A leucine on the face of a helix, flanked by an isoleucine, a phenylalanine and several lysines, marks this binding site. The target is an archaeal protein annotated as a tyrosine specific protein phosphatases domain-containing protein, and the binder is a helical, 75-residue minibinder.

Target sequence: MKMLKPERFSDVDEALCRSALPLTPEEIDFLHSHGVKSIVSMESMPREAFERAKHLGIKVFSFPHVTSDSLPTEKEAKHFFQIIQLTKKSKGKVLVHCNMGRQRTGLMVAVYLTAKGENPLRAYQLAGTAEVEVKAPLAKNSKTLRSMFKEISAAIKMKKTLKPPAKKNATPKRRRLK

Starting binder: NEEEKLKSWYESFIDDDDEFEVMLYSIEYLEYLAKKDKEGAKELREKLIKRFKNSILFSLYEEILEKIEEKAKKQ

Structure prediction before any mutation:
Amino acid sequence: MKMLKPERFSDVDEALCRSALPLTPEEIDFLHSHGVKSIVSMESMPREAFERAKHLGIKVFSFPHVTSDSLPTEKEAKHFFQIIQLTKKSKGKVLVHCNMGRQRTGLMVAVYLTAKGENPLRAYQLAGTAEVEVKAPLAKNSKTLRSMFKEISAAIKMKKTLKPPAKKNATPKRRRLK
Amino acid sequence: NEEEKLKSWYESFIDDDDEFEVMLYSIEYLEYLAKKDKEGAKELREKLIKRFKNSILFSLYEEILEKIEEKAKKQ
């Protein structure tokens, strides 16, 4: 049996996959069968695909301001990672896509990989596929990009885990010898 | 006395500036509470739903809270 998947579909890891714009309900059915429970859209899907996603309970999040010539903002990166973290708690995958599934999608993947601890240069390489080379955003300099990645990583790190209060313990202690 | 400590601990993080961290910690706390105090867990879940119902992450968050309650009922 053959299922029609969105163009340039591939997995990034257990929590994230990427593609070009899903066009048809059949492509959405593939995504659903693949475990996708959330879609991050940098370009609006056609009405039929969007309505099919809603019918299947797939949550769709719009990121309309991400561009191909700059990293997503700190707020966008934080929000993207939050969607991935919560979707993973539901044992689902997130699909991230733009129109072509190339540069905008690749930049989001690179940001995700850097936030997980990957070296920024390697993150760009890993964000590519056989068909897709992800280019570092324009111009500035590597110092600026590194600074942005550090801020994004710091912004999405969890604070110390809060623990429930410990139960009171009355267990006797052995005497200390000094 | 234990109930007061748990409530105080929850209250210490519920007003944290980072709304997402409150969501994440509340999930862990609710999982813990569901094992120890089912009525308290039900009350907390209702408060969490009311607090976060307007969050852009709510549809994901609500589903997680539902699964915690379902799992606790099976135990």
């Amino acid at each position: 049996m053959k299922m029609l998947k969105p163009e340039r579909f591939s997995d990034v890891d257990e929590a994230l996959c990427r593609s070009a714009l899903p066009l048809t309900p059949e492509e959405i059915d593939f995504l659903h069968s693949h475990g996708v429970k959330s879609i991050v859209s940098m370009e609006s899907m056609p009405r039929e695909a969007f309505e099919r996603a809603k019918h299947l309970g797939i949550k769709v999040f719009s990121f309309p301001h991400v561009t191909s010539d700059s990293l997503p903002t700190e707020k966008e990166a934080k929000h993207f990672f939050q969607i991935i973290q919560l979707t993973k708690k539901s044992k689902g995958k997130v699909l991230v896509h733009c129109n072509m599934g190339r540069q905008r999608t690749g930049l989001m993947v690179a940001v995700y990989l850097t936030a997980k601890g990957e070296n920024p240069l390697r993150a760009y390489q890993l964000a590519g596929t056989a068909e897709v080379e992800v280019k570092a955003p324009l111009a500035k300099n590597s110092k600026t990009l590194r600074s942005m990645f550090k801020e994004i990583s710091a912004a999405i790190k969890m604070k110390k885990t809060l623990k429930p209060p410990a139960k009171k313990n009355a267990t006797p202690k052995r005497r200390r010898l000094k | 006395n234990e109930e007061e400590k748990l409530k105080s601990w929850y209250e210490s993080f519920i007003d944290d500036d980072d709304e997402f961290e409150v969501m994440l910690y509340s999930i862990e706390y609710l999982e813990y509470l569901a094992k120890k105090d089912k009525e308290g867990a039900k009350e907390l879940r209702e408060k969490l739903i009311k607090r976060f119902k307007n969050s852009i992450l709510f549809s994901l968050y609500e589903e997680i809270l539902e699964k915690i309650e379902e799992k606790a009922k099976k135990q």

Every structure and every effect on binding here comes from a computer prediction, with nothing measured.

Problem: The first candidate makes the binder edits F13V and F20T. F13 has no steady target contact, while F20, on helix 2, rests against target Q82 and L86, that central leucine. How does it stack up against the starting design, our first incumbent?

Solution: Behind it in predicted binding, with no reliable pose. Small, polar threonine may cover that surface poorly, though F13V could share the blame.

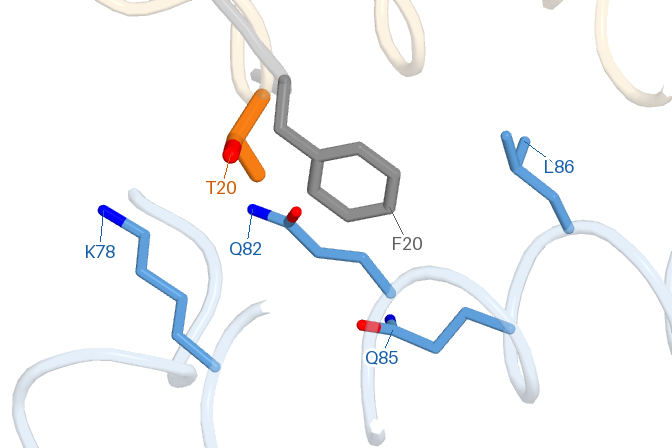
F20T laid onto the earlier pose, with the old side chain gray, the new one orange, and target K78, Q82, Q85 and L86 blue. Throughout, dashed lines are the polar contacts of just the one model drawn; a bond that most other predictions lack is treated as absent in the text.

Problem: Binder L57, on helix 4, lies against target Q82, I83 and L86, overlapping the patch under F20. Could F20L with L57Q give a tighter hold?

Solution: No, the predicted hold is far looser, and the binder's placement becomes uncertain. Losing a ring while making L57 polar probably strips too much hydrophobic cover from the target helix.

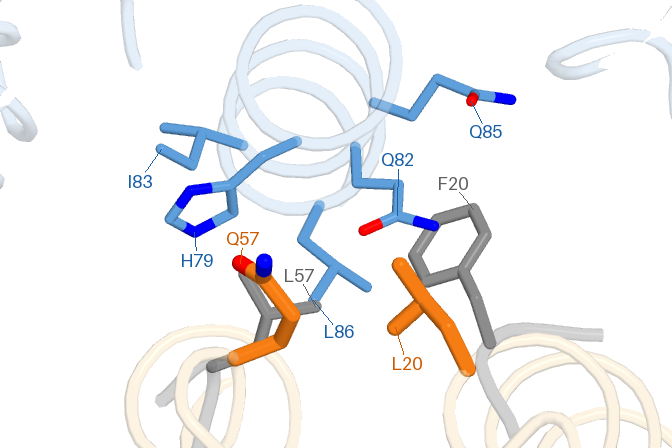
F20L and L57Q laid onto the earlier pose, beside target Q82, I83 and L86.

Problem: Binder D16 sits in a loop with no steady partner, and F20 meets target Q82 and L86. Does D16Q with F20I improve or worsen binding?

Solution: It worsens predicted binding sharply, leaving no trustworthy pose. Branched isoleucine may be a poor substitute for a flat ring, but the two edits cannot be separated.

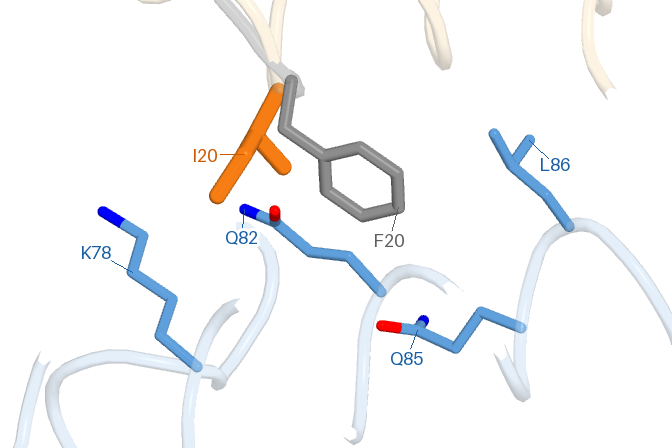
F20I laid onto the earlier pose, near target Q82, Q85 and L86.

Problem: Binder W9, on helix 1, touches target L162, P164 and P165. L60, on helix 4, touches target K59, F61, I83 and L86. How does W9L with L60I compare with the incumbent?

Solution: It comes out ahead in predicted binding, and both edits carry forward. The pose shifts, leaving L9 without steady contact and I60 against target F61, I83 and L86. Isoleucine may fit that hydrophobic patch better, or removing the bulky tryptophan may let the binder settle.

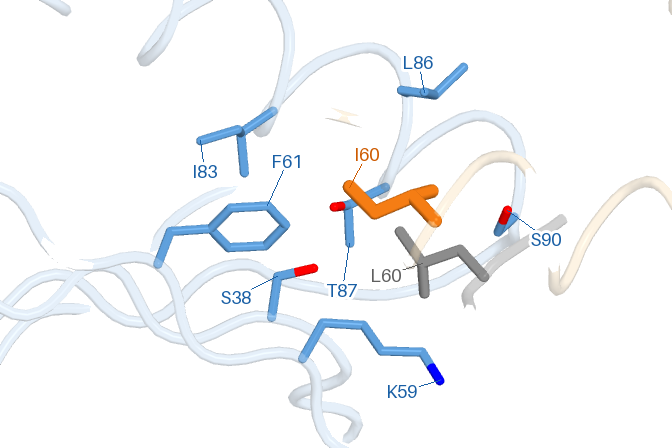
L60I among target K59, F61, I83 and L86.

Problem: Binder E21, on helix 2, has no lasting contact, and Y61, on helix 4, only grazes target L86. Could E21S with Y61L tighten the hold?

Solution: No, the computed hold is much looser, with no dependable pose. Such sparse contacts do not explain the loss, though these residues might support the binder's own fold.

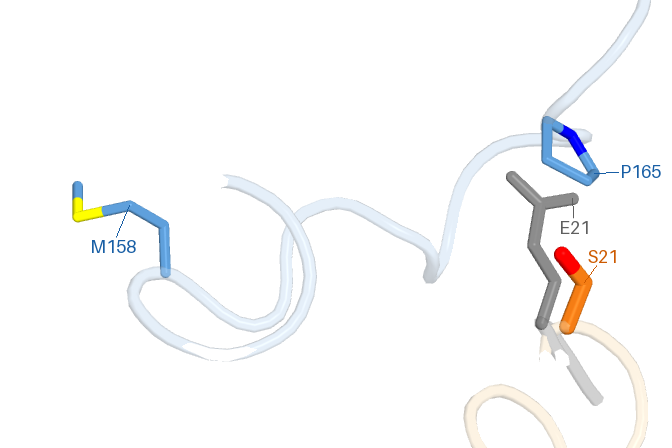
E21S with target M158 and P165.

Problem: Binder F20 now lies against target Q82, I152, A155 and I156, while loop residue D17 has no steady partner. Does D17S with F20Y help or hurt binding?

Solution: Neither: the prediction looks neutral, and the incumbent stays. S17 remains unengaged. Y20 keeps target Q82 and I152 and hydrogen bonds to the I152 backbone, perhaps offsetting the packing it loses.

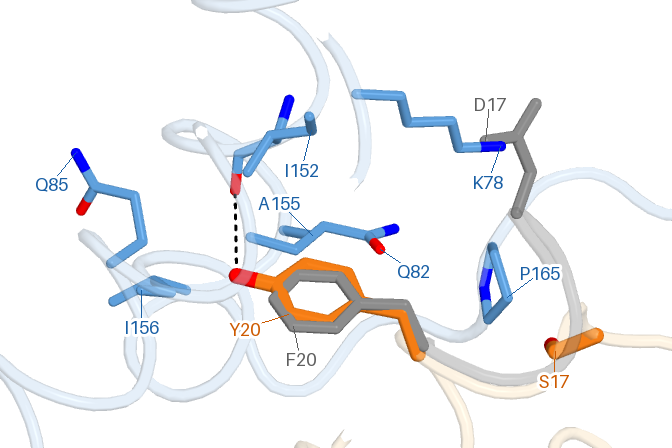
F20Y and D17S with target Q82, I152, A155 and I156.

Problem: Binder E28, on helix 2, brushes target K89 and K159, and E63, on helix 4, leans on target K59. Where does E28D with E63K stand against the incumbent?

Solution: Far behind in predicted binding, and without a convincing pose. E63K puts a positive charge beside a target lysine, so repulsion is plausible, although shortening E28 may also matter.

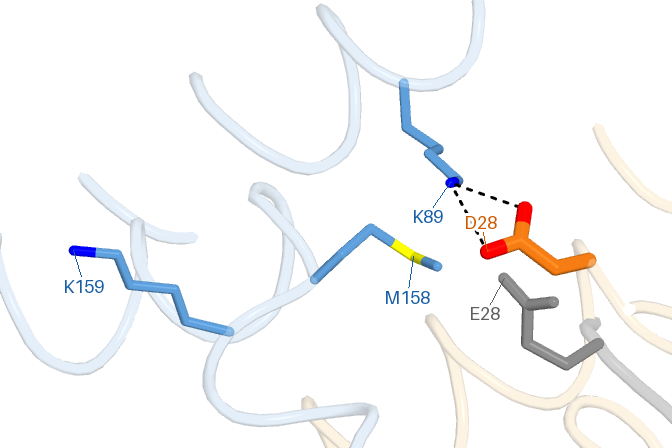
E28D with target K89, M158 and K159.

Problem: Binder L24, on helix 2, contacts target A155 and I156. Could L24M alone give a firmer grip?

Solution: Yes, the modelled grip is firmer, and this candidate becomes the incumbent. In a shifted pose, M24 keeps both contacts and also reaches target L86. Methionine's longer, flexible chain seems suited to bridging these hydrophobic surfaces.

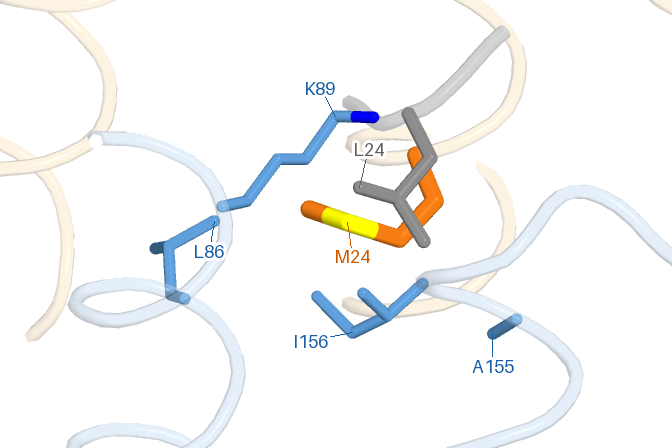
L24M with target L86, K89, A155 and I156.

Problem: Binder I64, on helix 4, touches target L86, and F20 covers target Q82, I152, A155 and I156. Is binding better or worse with F20L and I64V?

Solution: Much worse, by prediction, and no clear pose emerges. Both edits keep a hydrophobic side chain but shrink it, suggesting that reach and shape matter as well as greasiness.

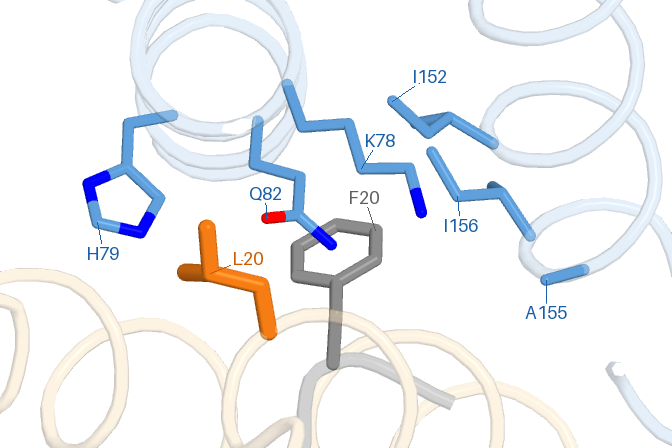
F20L with target Q82, I152, A155 and I156.

Problem: Binder D16 still lacks a steady partner, and Y61 just skims target L86. How does D16E with Y61K measure up?

Solution: It falls far behind the incumbent in computed binding, with its placement unresolved. The contacts offer little explanation. Both candidates that replace Y61 fare badly, hinting at a structural role for its ring, but each carries a second edit.

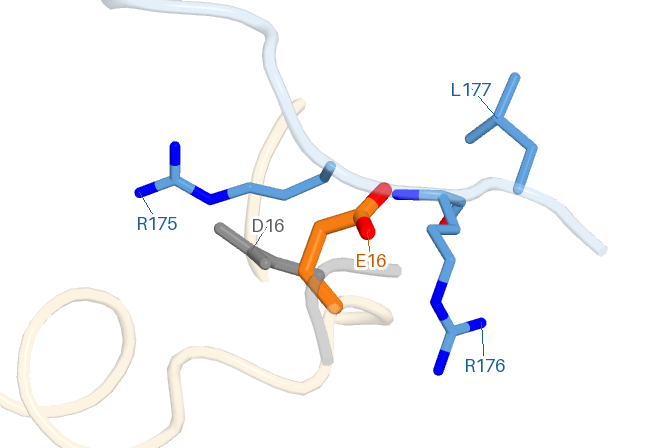
D16E laid onto the earlier pose, with target R175, R176 and L177.

Problem: Binder L57 sits against target Q82, I83 and L86, and F20 against target Q82, I152, A155 and I156. Could F20Y with L57A strengthen the hold?

Solution: No, a far weaker hold is predicted, with no reliable pose. F20Y was tolerated earlier, so suspicion falls on alanine being too short to fill the leucine's place, though the incumbent has changed since then.

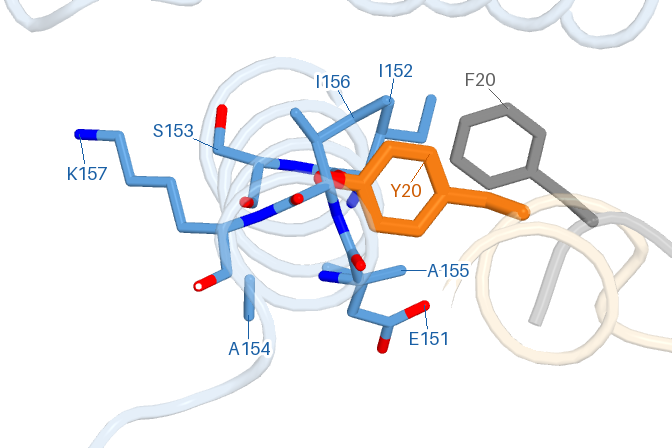
F20Y laid onto the earlier pose, near target I152, A155 and I156.

Problem: Binder S59, on helix 4, touches target K59, while F20 spans target Q82, I152, A155 and I156. Does F20Y with S59H improve or worsen binding?

Solution: It greatly worsens predicted binding. H59 still meets target K59, and Y20 loses target I156 but hydrogen bonds to the I152 backbone. The shifted pose even adds salt bridges from binder E63 to target K37 and K59, and brings I64 against target K89. These contacts do not account for the drop.

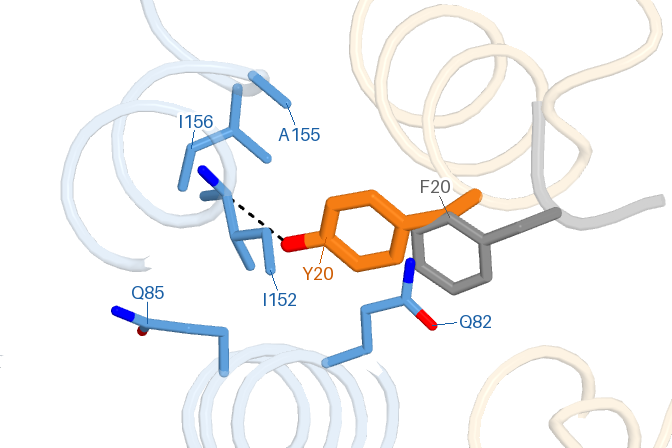
F20Y with target Q82, Q85, I152, A155 and I156.

Problem: Binder E21 lightly brushes target A155, and I60 nestles against target F61, I83 and L86. How does E21Y with I60E fare against the incumbent?

Solution: It trails badly in predicted binding and finds no dependable pose. Burying a charged glutamate against hydrophobic side chains is costly, making I60E the likelier culprit.

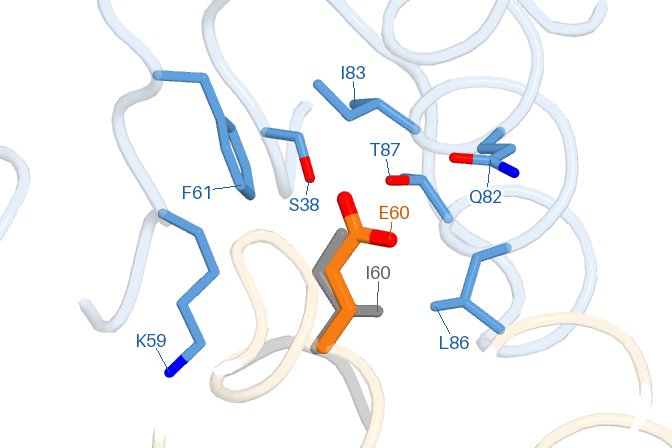
I60E laid onto the earlier pose, among target F61, I83 and L86.

Problem: Binder D16 has no steady contact from its loop. Could removing its charge with D16N give a tighter hold?

Solution: No, the expected hold stays similar, and the incumbent remains. N16 finds no steady partner either, so this charge appears to matter little.

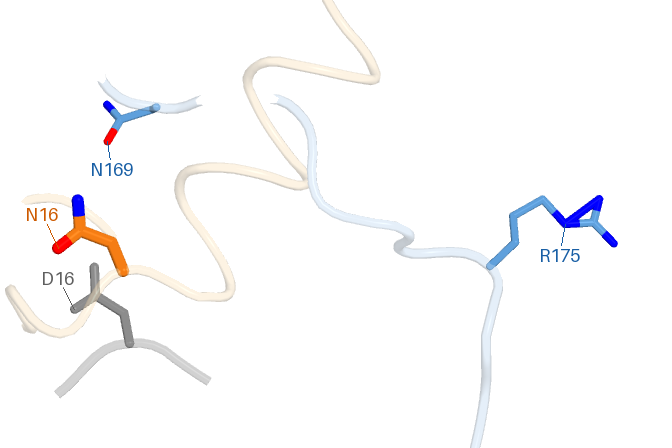
D16N with target N169 and R175.

Problem: In the incumbent's current pose, binder L9 touches target L162 and P164, while D17 has no regular partner. Does L9Y with D17Y help or harm binding?

Solution: Neither: predicted binding is about the same, so neither edit is kept. The pose moves, with Y9 against target K163 and P164, and Y17 grazing P164. Extra aromatic bulk near this stretch seems to add little.

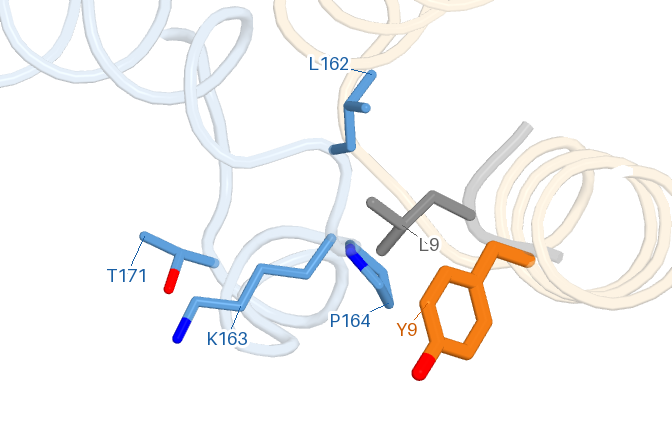
L9Y with target L162, K163 and P164.

Problem: Binder K67, on helix 4, sits close to the like charge of target K37. E46, on helix 3, has no steady contact. How does E46K with K67Q stack up against the incumbent?

Solution: Ahead of it in predicted binding, and both edits are kept. K46 stays unengaged, while Q67 rests on target S90 and hydrogen bonds to its backbone. As the pose shifts, binder E63 gains salt bridges to target K37 and K59, and I64 meets target K89. Relief of lysine repulsion is the likely reason, although K67Q is never tested alone.

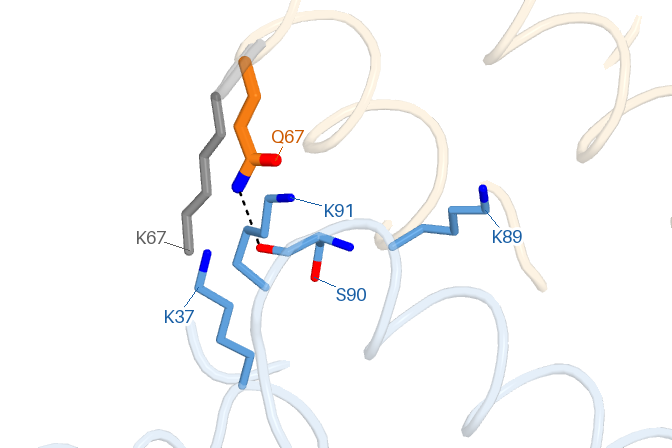
K67Q with target K37, K89, S90 and K91.

Problem: Binder L9 is again without steady contact, and Q67 touches target S90 and bonds to its backbone. Could L9H with Q67H firm up the hold?

Solution: No, the modelled hold is looser. H9 reaches target P165 in a shifted pose, but H67 has no steady partner. Binder E63 loses its bridge to target K37, and I64 loses target K89. Histidine's rigid ring may be unable to reproduce glutamine's hydrogen bond, or H9 may pull the binder aside.

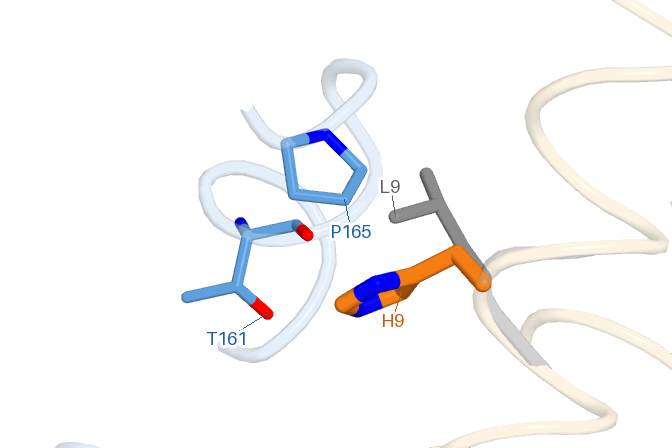
L9H with target T161 and P165, the old binder laid onto the new pose.

The best design overall carries W9L, L24M, E46K, L60I and K67Q. It is predicted to bind far better than the start, through a confidently modelled interface.

Final binder: NEEEKLKSLYESFIDDDDEFEVMMYSIEYLEYLAKKDKEGAKELRKKLIKRFKNSILFSIYEEILEQIEEKAKKQ

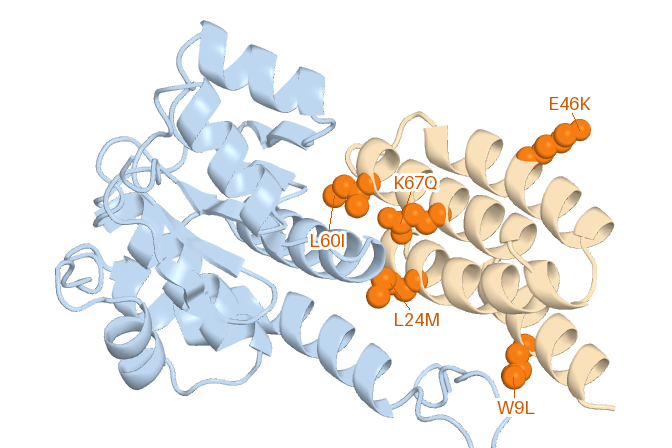
The whole final complex, with the target pale blue, the binder pale orange, and side chains that differ from the start as orange spheres.

The predictions favor hydrophobic cover around target L86, supplied by binder F20, M24, L57, I60 and I64. L57 and I60 also cover target I83, and I60 reaches target F61. At the margins, binder F13 meets target L162, I56 meets target H79, and S59 meets target K59. The preferred core has an aromatic ring at 20, methionine at 24, and full-sized aliphatic side chains at 57, 60 and 64. Only the benefit of methionine is shown by a single edit.

Along the target's lysine-rich rim, the predictions favor glutamate at binder position 63, facing target K37 and K59, and neutral glutamine at 67 for the backbone of target S90. Those salt bridges also appear in a poor candidate, so they are no guarantee. The paired edits argue against shrinking the core side chains, making them polar or charged, replacing binder Y61, or setting positive charge beside the target's lysines.